# Shaping a nanobody against a DsbA-like protein

A tryptophan lodged between two nearby cysteines is the landmark of this site on a DSBA-like thioredoxin domain-containing protein from Enterobacterales. Around it, helices and loops present a mix of nonpolar and charged side chains. All structures here are computed, so every effect on binding is a prediction rather than a measurement.

Target sequence: MITPGADTKGALPEREKNSLVTVHYVGDPMCSWCWGIANSVRSLAQLCQQRGFQFVLTNGGLRAGGGDKWNAAFRNFLRHEWQQINLVTGQPFSYSLLELEFFNYDTEPACRAVVSASLIRPESKLHFFHETQKKFYTESADPKLPGFYQSICEESGIDFADFKKVFESRAALLETYNEFRQAREYGVNAFPSILVEKSGVMQKVITGYSSEEEILRRVLESEARIK

Starting nanobody: EVQLVESGGGLVQPGGSLRLSCAASGYAFEFADMGWYRQAPGKGREFVAAIDSRGITDYADSVKGRFTISRDNSKNTVYLQMNSLRAEDTAVYYCAAWYAISGSAPYWGQGTQVTVSS

Predicted complex (target, then binder):
């Protein structure tokens, strides 16, 4: 979140391109541990704004197309995982989804929704990602349905009719798969992941869950270590 | 909550074979992805092979055709059959498990030494 007046007192010279620091967050709106660190990621984005770093969110496509059998064993496994994440992080969960007899855990539509929001309003990408996570995990709603996003669009200053047109477009689908490919090009094969890029050097500093304190510390240490 | 114990390492001649085992304890092995990584002295840990919860496998280019990963869910065990071993395969081999669908951090074993030497 940009605070227009807060970073202009004693303004620093604009940095040269070669010293640009980019912090990459690679995740998926339907990745449970990505929800587990969601508040830490928002804190990380605020740190990036304060330090003049770029913050880039890339959707990874955890289960593009879905395909996991939605049987009792799988639902019990998810219940156990979500209970552990709630215990460790305090993040809230609704378990109503796990009572459904049928559900295809396809993460591509949620990723494409975040991409669609970004195509319309690039600065909304992280907020839209976060609100998609929140609605999915706390309301047990189906992110494969365009109507899922109506309230999120309203909160994001995005016209829902415009969003729906982009969400259903070939362009949004292609850009979504471009993000999946970018994640793989970064060497990311597990989510969440956080990487620091500076002077053409990219270092992965987080894979999986870490506390907010550890995330912020590792990002700052990595940035300081890279010339 | 998940614990991994590797076995089967040792000293072997070039061209020989070894079979590594990794016994897992903990819940929900059937939904875990399992993998083998290795680390030679002074180098970073590198990917060797993985097998997901559905049985789909992936291999590093350097081991394709020589190594085979497999799993036995009834024994909560993953295996790495290593054939046509070379000096450059010398490393500590680590078993890893992770729940990809939830995005868990990997669980790691303690490692087992493989030494390929004449």
């Amino acid at each position: 979140m940009i605070t227009p007046g807060a970073d202009t007192k004693g303004a620093l010279p604009e940095r040269e391109k070669n010293s640009l620091v980019t912090v990459h967050y690679v995740g998926d709106p339907m990745c449970s541990w990505c929800w587990g660190i969601a508040n830490s990621v928002r804190s990380l984005a605020q740190l990036c704004q304060q330090r003049g770093f770029q913050f880039v969110l890339t959707n990874g496509g955890l289960r593009a197309g879905g395909g996991d059998k939605w049987n009792a064993a799988f639902r019990n496994f998810l219940r156990h995982e979500w209970q552990q994440i709630n215990l460790v992080t305090g993040q809230p969960f609704s378990y109503s989804l796990l009572e459904l007899e049928f559900f295809n855990y396809d993460t591509e539509p949620a990723c494409r929704a975040v991409v669609s929001a970004s195509l319309i309003r690039p600065e909304s990408k992280l907020h839209f990602f976060h609100e998609t996570q929140k609605k999915f995990y706390t309301e047990s709603a189906d992110p494969k349905l365009p109507g899922f996003y109506q309230s999120i669009c309203e909160e994001s200053g995005i016209d829902f009719a415009d969003f729906k047109k982009v969400f259903e477009s070939r362009a949004a689908l292609l850009e979504t798969y471009n993000e999946f490919r970018q994640a793989r090009e970064y060497g990311v094969n597990a989510f969440p992941s956080i990487l620091v890029e500076k002077s053409g050097v990219m270092q992965k500093v987080i894979t999986g869950y870490s506390s907010e304190e550890e995330i912020l510390r590792r990002v700052l240490e990595s940035e300081a270590r890279i010339k | 909550e998940v614990q991994l114990v590797e076995s089967g390492g040792g000293l072997v001649q070039p061209g020989g074979s070894l079979r590594l085992s990794c016994a897992a304890s903990g819940y929900a092995f059937e939904f875990a992805d399992m993998g083998w990584y290795r680390q030679a002295p002074g180098k970073g840990r590198e990917f060797v092979a993985a097998i997901d919860s559905r049985g789909i496998t992936d291999y590093a280019d350097s081991v394709k055709g020589r190594f085979t990963i497999s799993r036995d869910n009834s024994k909560n065990t993953v295996y790495l059959q290593m054939n046509s071993l070379r000096a450059e395969d010398t490393a500590v081999y680590y078993c890893a498990a992770w729940y990809a669908i939830s995005g868990s951090a990997p669980y790691w074993g303690q490692g087992t030494q493989v030494t390929v030497s004449s």

Numbering runs sequentially along each chain, without an antibody scheme. At the start, the binder's CDR3 loop hydrogen-bonds to target S32, E81 and that tryptophan, W33, while CDR1 leans on the target helix carrying F74 and F77. Each round alters the current lead, the best design so far.

## The CDR3 tip

Round 1 makes the change I101K, and predicted binding is far weaker. Binder I101 nestles among target F74, F77, L78, Y105 and R63, whereas the lysine variant cannot be placed reliably. A positive charge probably suits neither the nonpolar walls nor the neighboring arginine.

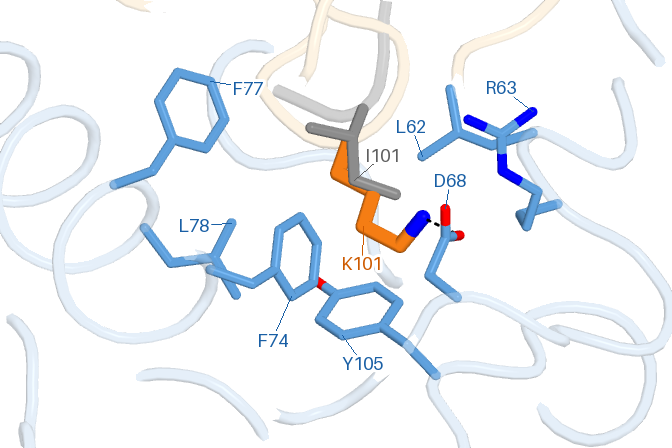
I101K among target R63, F74, F77, L78 and Y105, with the old side chain gray, the new one orange and target residues blue. In every panel, a dashed line is a polar contact in that particular model; the discussion ignores those that don't recur across predictions.

In round 2, G103R scores far below the starting design, which remains the lead. The binder's glycine lies lightly against target C31, W33, F191, P192 and G208. Arginine yields no dependable model of the complex, perhaps because there is little room for a side chain here.

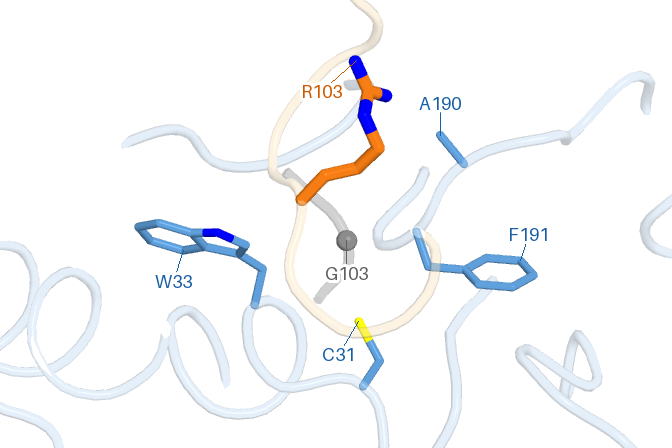
G103R beside target C31, W33, A190 and F191.

Round 3 tries A105G, which is predicted to bind more tightly and becomes the current lead. Alanine grazes target T207, G208 and Y209, and glycine only the first two. Binder S104 gains hydrogen bonds to target W33 and E81, although binder I101 loses its packing against target F77. Glycine's backbone freedom may let the neighboring serine settle into place.

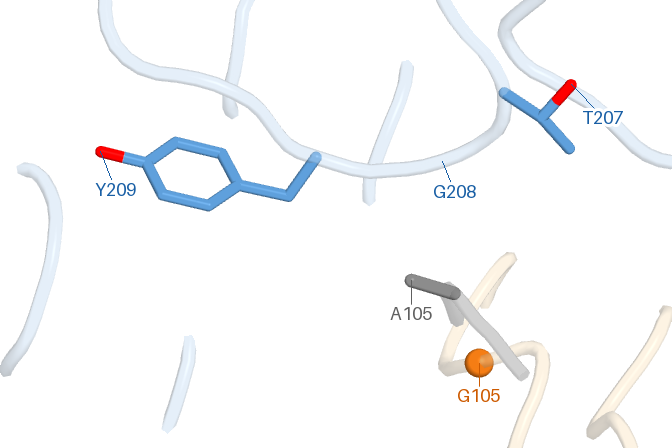
A105G next to target T207, G208 and Y209.

## The helix face and the CDR2 edge

Round 4 combines E30S in CDR1, D58E in CDR2 and Y99M in CDR3; predicted binding is weaker, and the set is dropped. Binder position 30 loses a faint contact with target A73, the longer E58 just reaches target R184, and methionine takes over tyrosine's packing against target F77. Binder S53, R54 and I101 gain contacts at target G67 or D68, while binder Y27 lets go of target F77 and H80. No single change can be blamed.

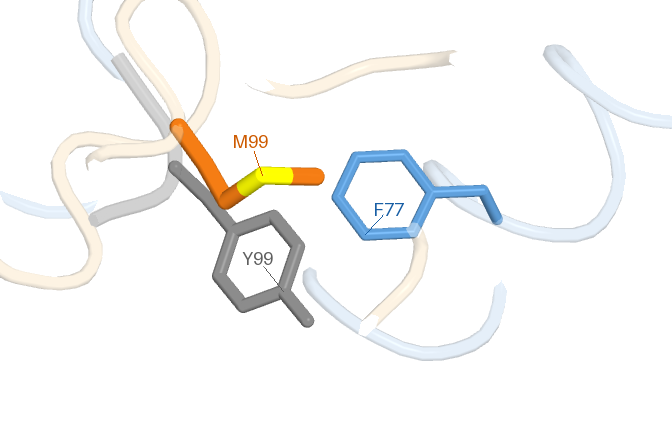
Y99M beside target F77.

Round 5 joins D58E and Y99M with the CDR1 change A32S. This set scores above the current lead, and all three are kept. Binder E58 forms a salt bridge with target R184, where the shorter aspartate had no lasting contact, and binder M99 rests on target F77. Binder S53 hydrogen-bonds to target D68, and binder R54 lies against target G67 and D68, while binder Y27 again loses its contacts.

The difference from round 4 lies in adding A32S, retaining E30, or both. Binder position 32 holds no consistent target contact as alanine or serine, so any effect it has is probably indirect.

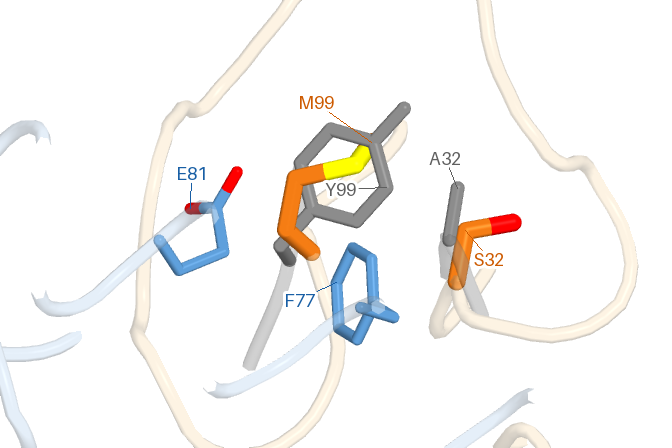
Y99M and A32S, with target F77 and E81.

## The CDR3 backbone and the target's charged loop

In round 6, the CDR3 change P106T is predicted to destabilize the complex greatly and is discarded. Proline packs against target T207, while threonine only brushes T207 and A190. The backbone hydrogen bond from binder I101 to target S32 disappears, as does the bond from binder S104 to target E81. Proline's rigid ring may therefore shape the whole tip.

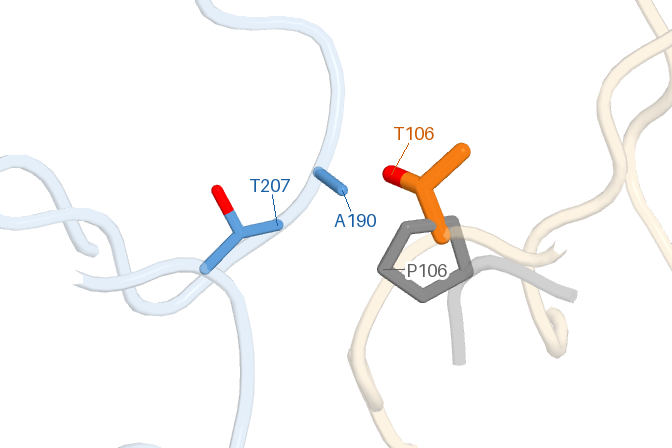
P106T near target A190 and T207.

Round 7 brings S53T, M99V and S102P together and scores far below the current lead, which stays. In the lead, binder S53 hydrogen-bonds to target R63 and D68, binder M99 meets target F77, and binder S102 bonds to target E81 and the backbone of W33. The variant has no trustworthy placement. Proline lacks both serine's hydroxyl and a backbone NH, making it a plausible but unproven cause.

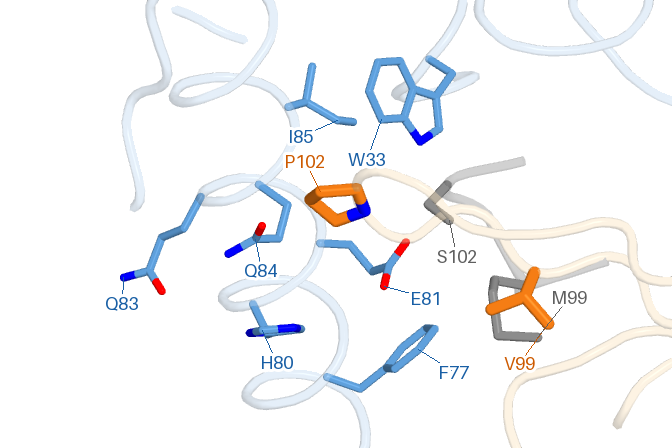
S102P and M99V, with the variant laid onto the earlier design's pose, near target W33, F77 and E81.

Round 8 tests S53T alone: predicted binding is stronger, and the change is carried forward. Threonine preserves the hydrogen bonds from CDR2 to target R63 and D68, while binder R54 stops packing against target D68. These contacts do not explain the gain, though threonine's branching might steady its hydroxyl. The result points to M99V, S102P or the combination as the trouble in round 7.

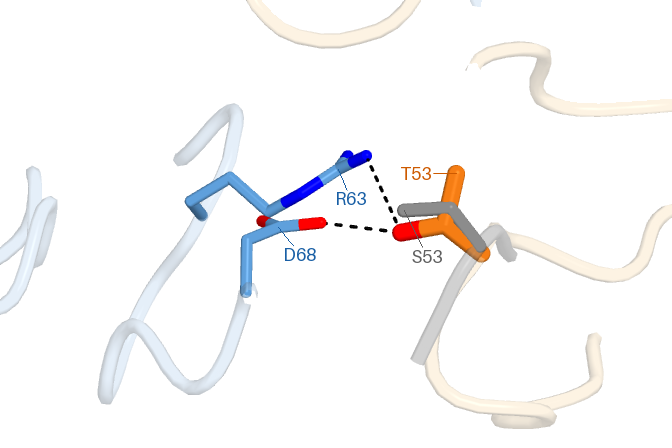
S53T with target R63 and D68.

## CDR3 along the helix

With M99D, A100F and G105T, round 9 is predicted to bind much more weakly and is set aside. Binder M99 lies against target F77 and E81, binder A100 skims target R63, F74, F77 and L78, and binder G105 grazes target G208. No reliable arrangement emerges for the variant. Aspartate may repel target E81, and the two larger side chains may crowd the loop, but these effects cannot be separated.

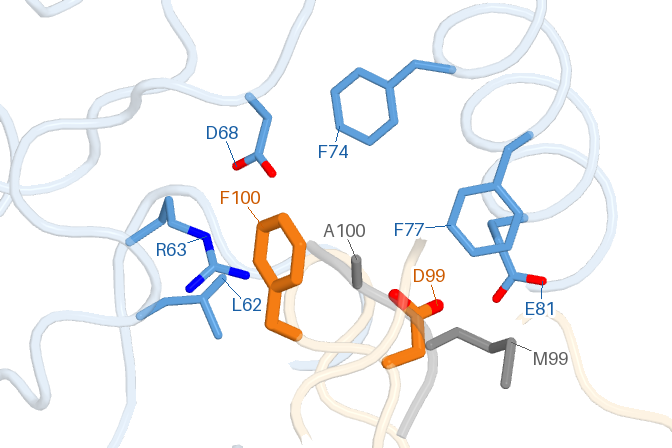
A100F and M99D among target R63, D68, F74, F77 and E81.

Round 10, M99F, scores below the current lead, so methionine stays. Phenylalanine still meets target F77 but no longer E81, and the nanobody shifts. Its framework residues Y37 and F47 reach target P4 and T3, while binder F47, W98 and I101 lose their packing against target N189, A190 and R63, respectively. A flexible chain seems to follow this helix better than a rigid ring.

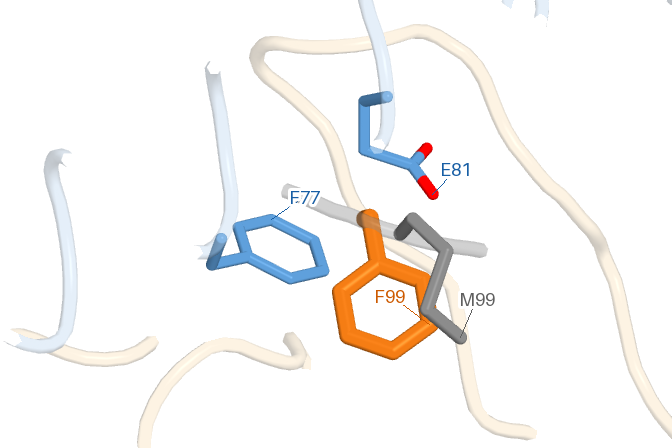
M99F beside target F77 and E81.

Round 11 combines T53S, M99P and G103A. Predicted binding is far weaker, and none is kept. The variant cannot be positioned with confidence. Serine reverses the favorable change beside target R63 and D68, proline constrains the backbone where methionine covered target F77 and E81, and alanine adds a methyl group near target W33 and F191. Any of these could contribute.

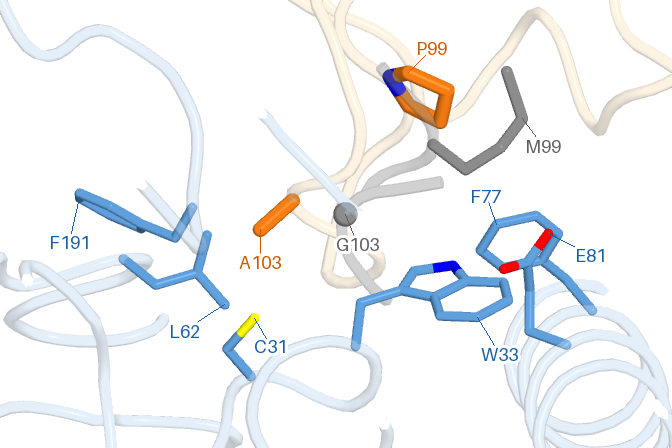
G103A and M99P, with target C31, W33, F77, E81 and F191.

S102Y, in round 12, is predicted to destabilize the complex severely, leaving the lead unchanged. The binder's serine fits against target E81, hydrogen-bonds to it and pairs backbones with target W33. With tyrosine, no convincing bound position is found. Its ring probably needs too much space and holds the hydroxyl too far out.

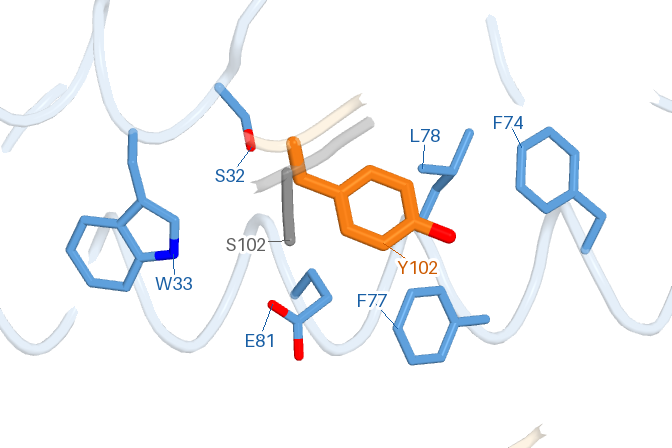
S102Y near target S32, W33, F77, L78 and E81.

## The nonpolar pocket

Round 13 introduces I101F, which scores far below the current lead and is dropped. Phenylalanine retains isoleucine's backbone bond to target S32 and its packing against target R63, F74, L78 and Y105, adding D68 and F77. Binder A28 and W98 also gain contacts. However, binder M99 comes away from target F77 and E81, and binder F47 from target N189. The ring may gain local contact at the expense of the wider fit.

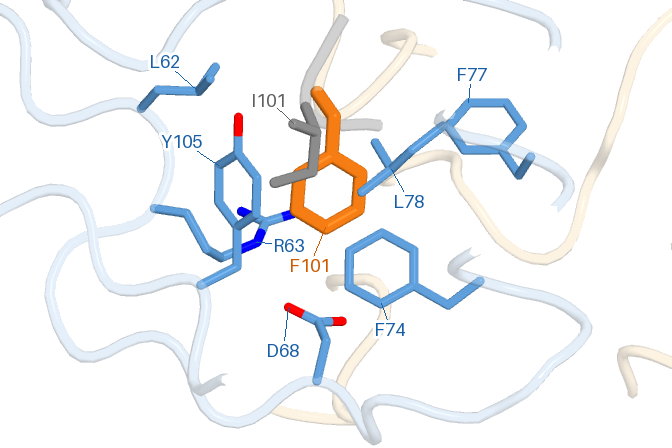
I101F among target R63, D68, F74, F77, L78 and Y105.

In round 14, A100L makes predicted binding much weaker, so alanine remains. Leucine presses on target D68 and F74, where alanine only skimmed the pocket, and the nanobody moves. Binder W98 gains a hydrogen bond to the backbone of target N189, but binder F47, R54 and E58 lose packing against target N189, R63 and R184, respectively. The extra bulk seems to act as a wedge.

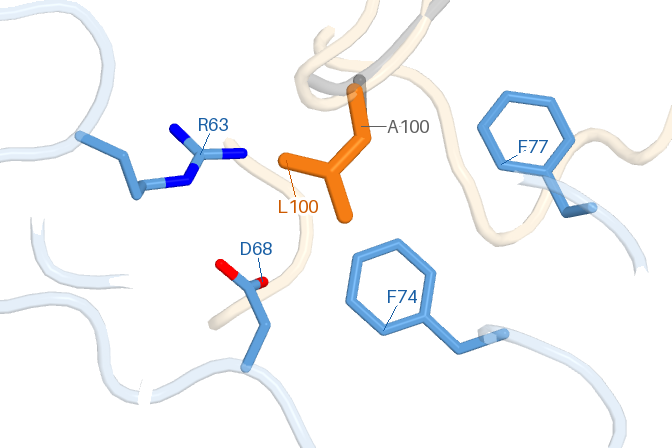
A100L beside target R63, D68, F74 and F77.

Round 15 combines F31I, W98F and I101Y; it is predicted to bind far more weakly and is not kept. Binder position 31 keeps target F74 and F77 but loses A73, and binder position 98 moves from target A190 to N189. The new tyrosine adds hydrogen bonds to target S32, R63 and D68 but gives up L78. Binder F47, R54 and E58 lose the same packing as in round 14. Round 13 makes the ring at 101 a suspect, though it is not isolated here.

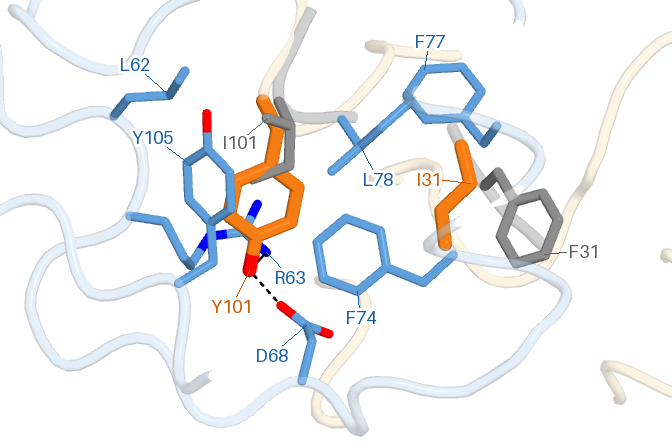
I101Y and F31I, with target R63, D68, F74, F77, L78 and Y105.

## The whole interface

The best design is the lead from round 8, carrying A32S, S53T, D58E, Y99M and A105G. It is predicted to bind far more tightly than the start, and its interface is modeled with confidence.

Final nanobody: EVQLVESGGGLVQPGGSLRLSCAASGYAFEFSDMGWYRQAPGKGREFVAAIDTRGITEYADSVKGRFTISRDNSKNTVYLQMNSLRAEDTAVYYCAAWMAISGSGPYWGQGTQVTVSS

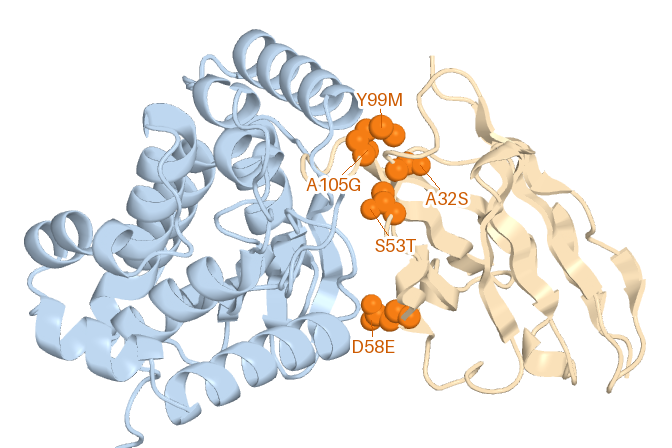
The final complex, with the target pale blue, the binder pale orange and side chains that differ from the start as orange spheres.

The predictions favor a compact CDR3 tip. Binder I101 supplies a branched aliphatic side chain for the pocket formed by target R63, F74, L78 and Y105. Binder I101 and S102 pair backbones with target S32 and W33, while the small hydroxyl side chains of binder S102 and S104 suit target E81. Around them, the models prefer the binder's small A100, G103 and G105 and its rigid P106.

On the flanks, the favored design sets aromatic F31 and flexible M99 against the target helix, with binder F47 and W98 on target N189 and A190. Charged target residues get polar partners: binder D33 for R63, binder T53 for R63 and D68, and binder E58 for R184. Binder S32, E58 and M99 are adopted as a set, so their individual shares remain uncertain.

The predictions argue against lysine or an aromatic ring at binder position 101, bulky side chains at 100, 102 or 103, and threonine in place of P106. At this site, extra local contacts do not appear to repay disturbing the fit of the surrounding loops.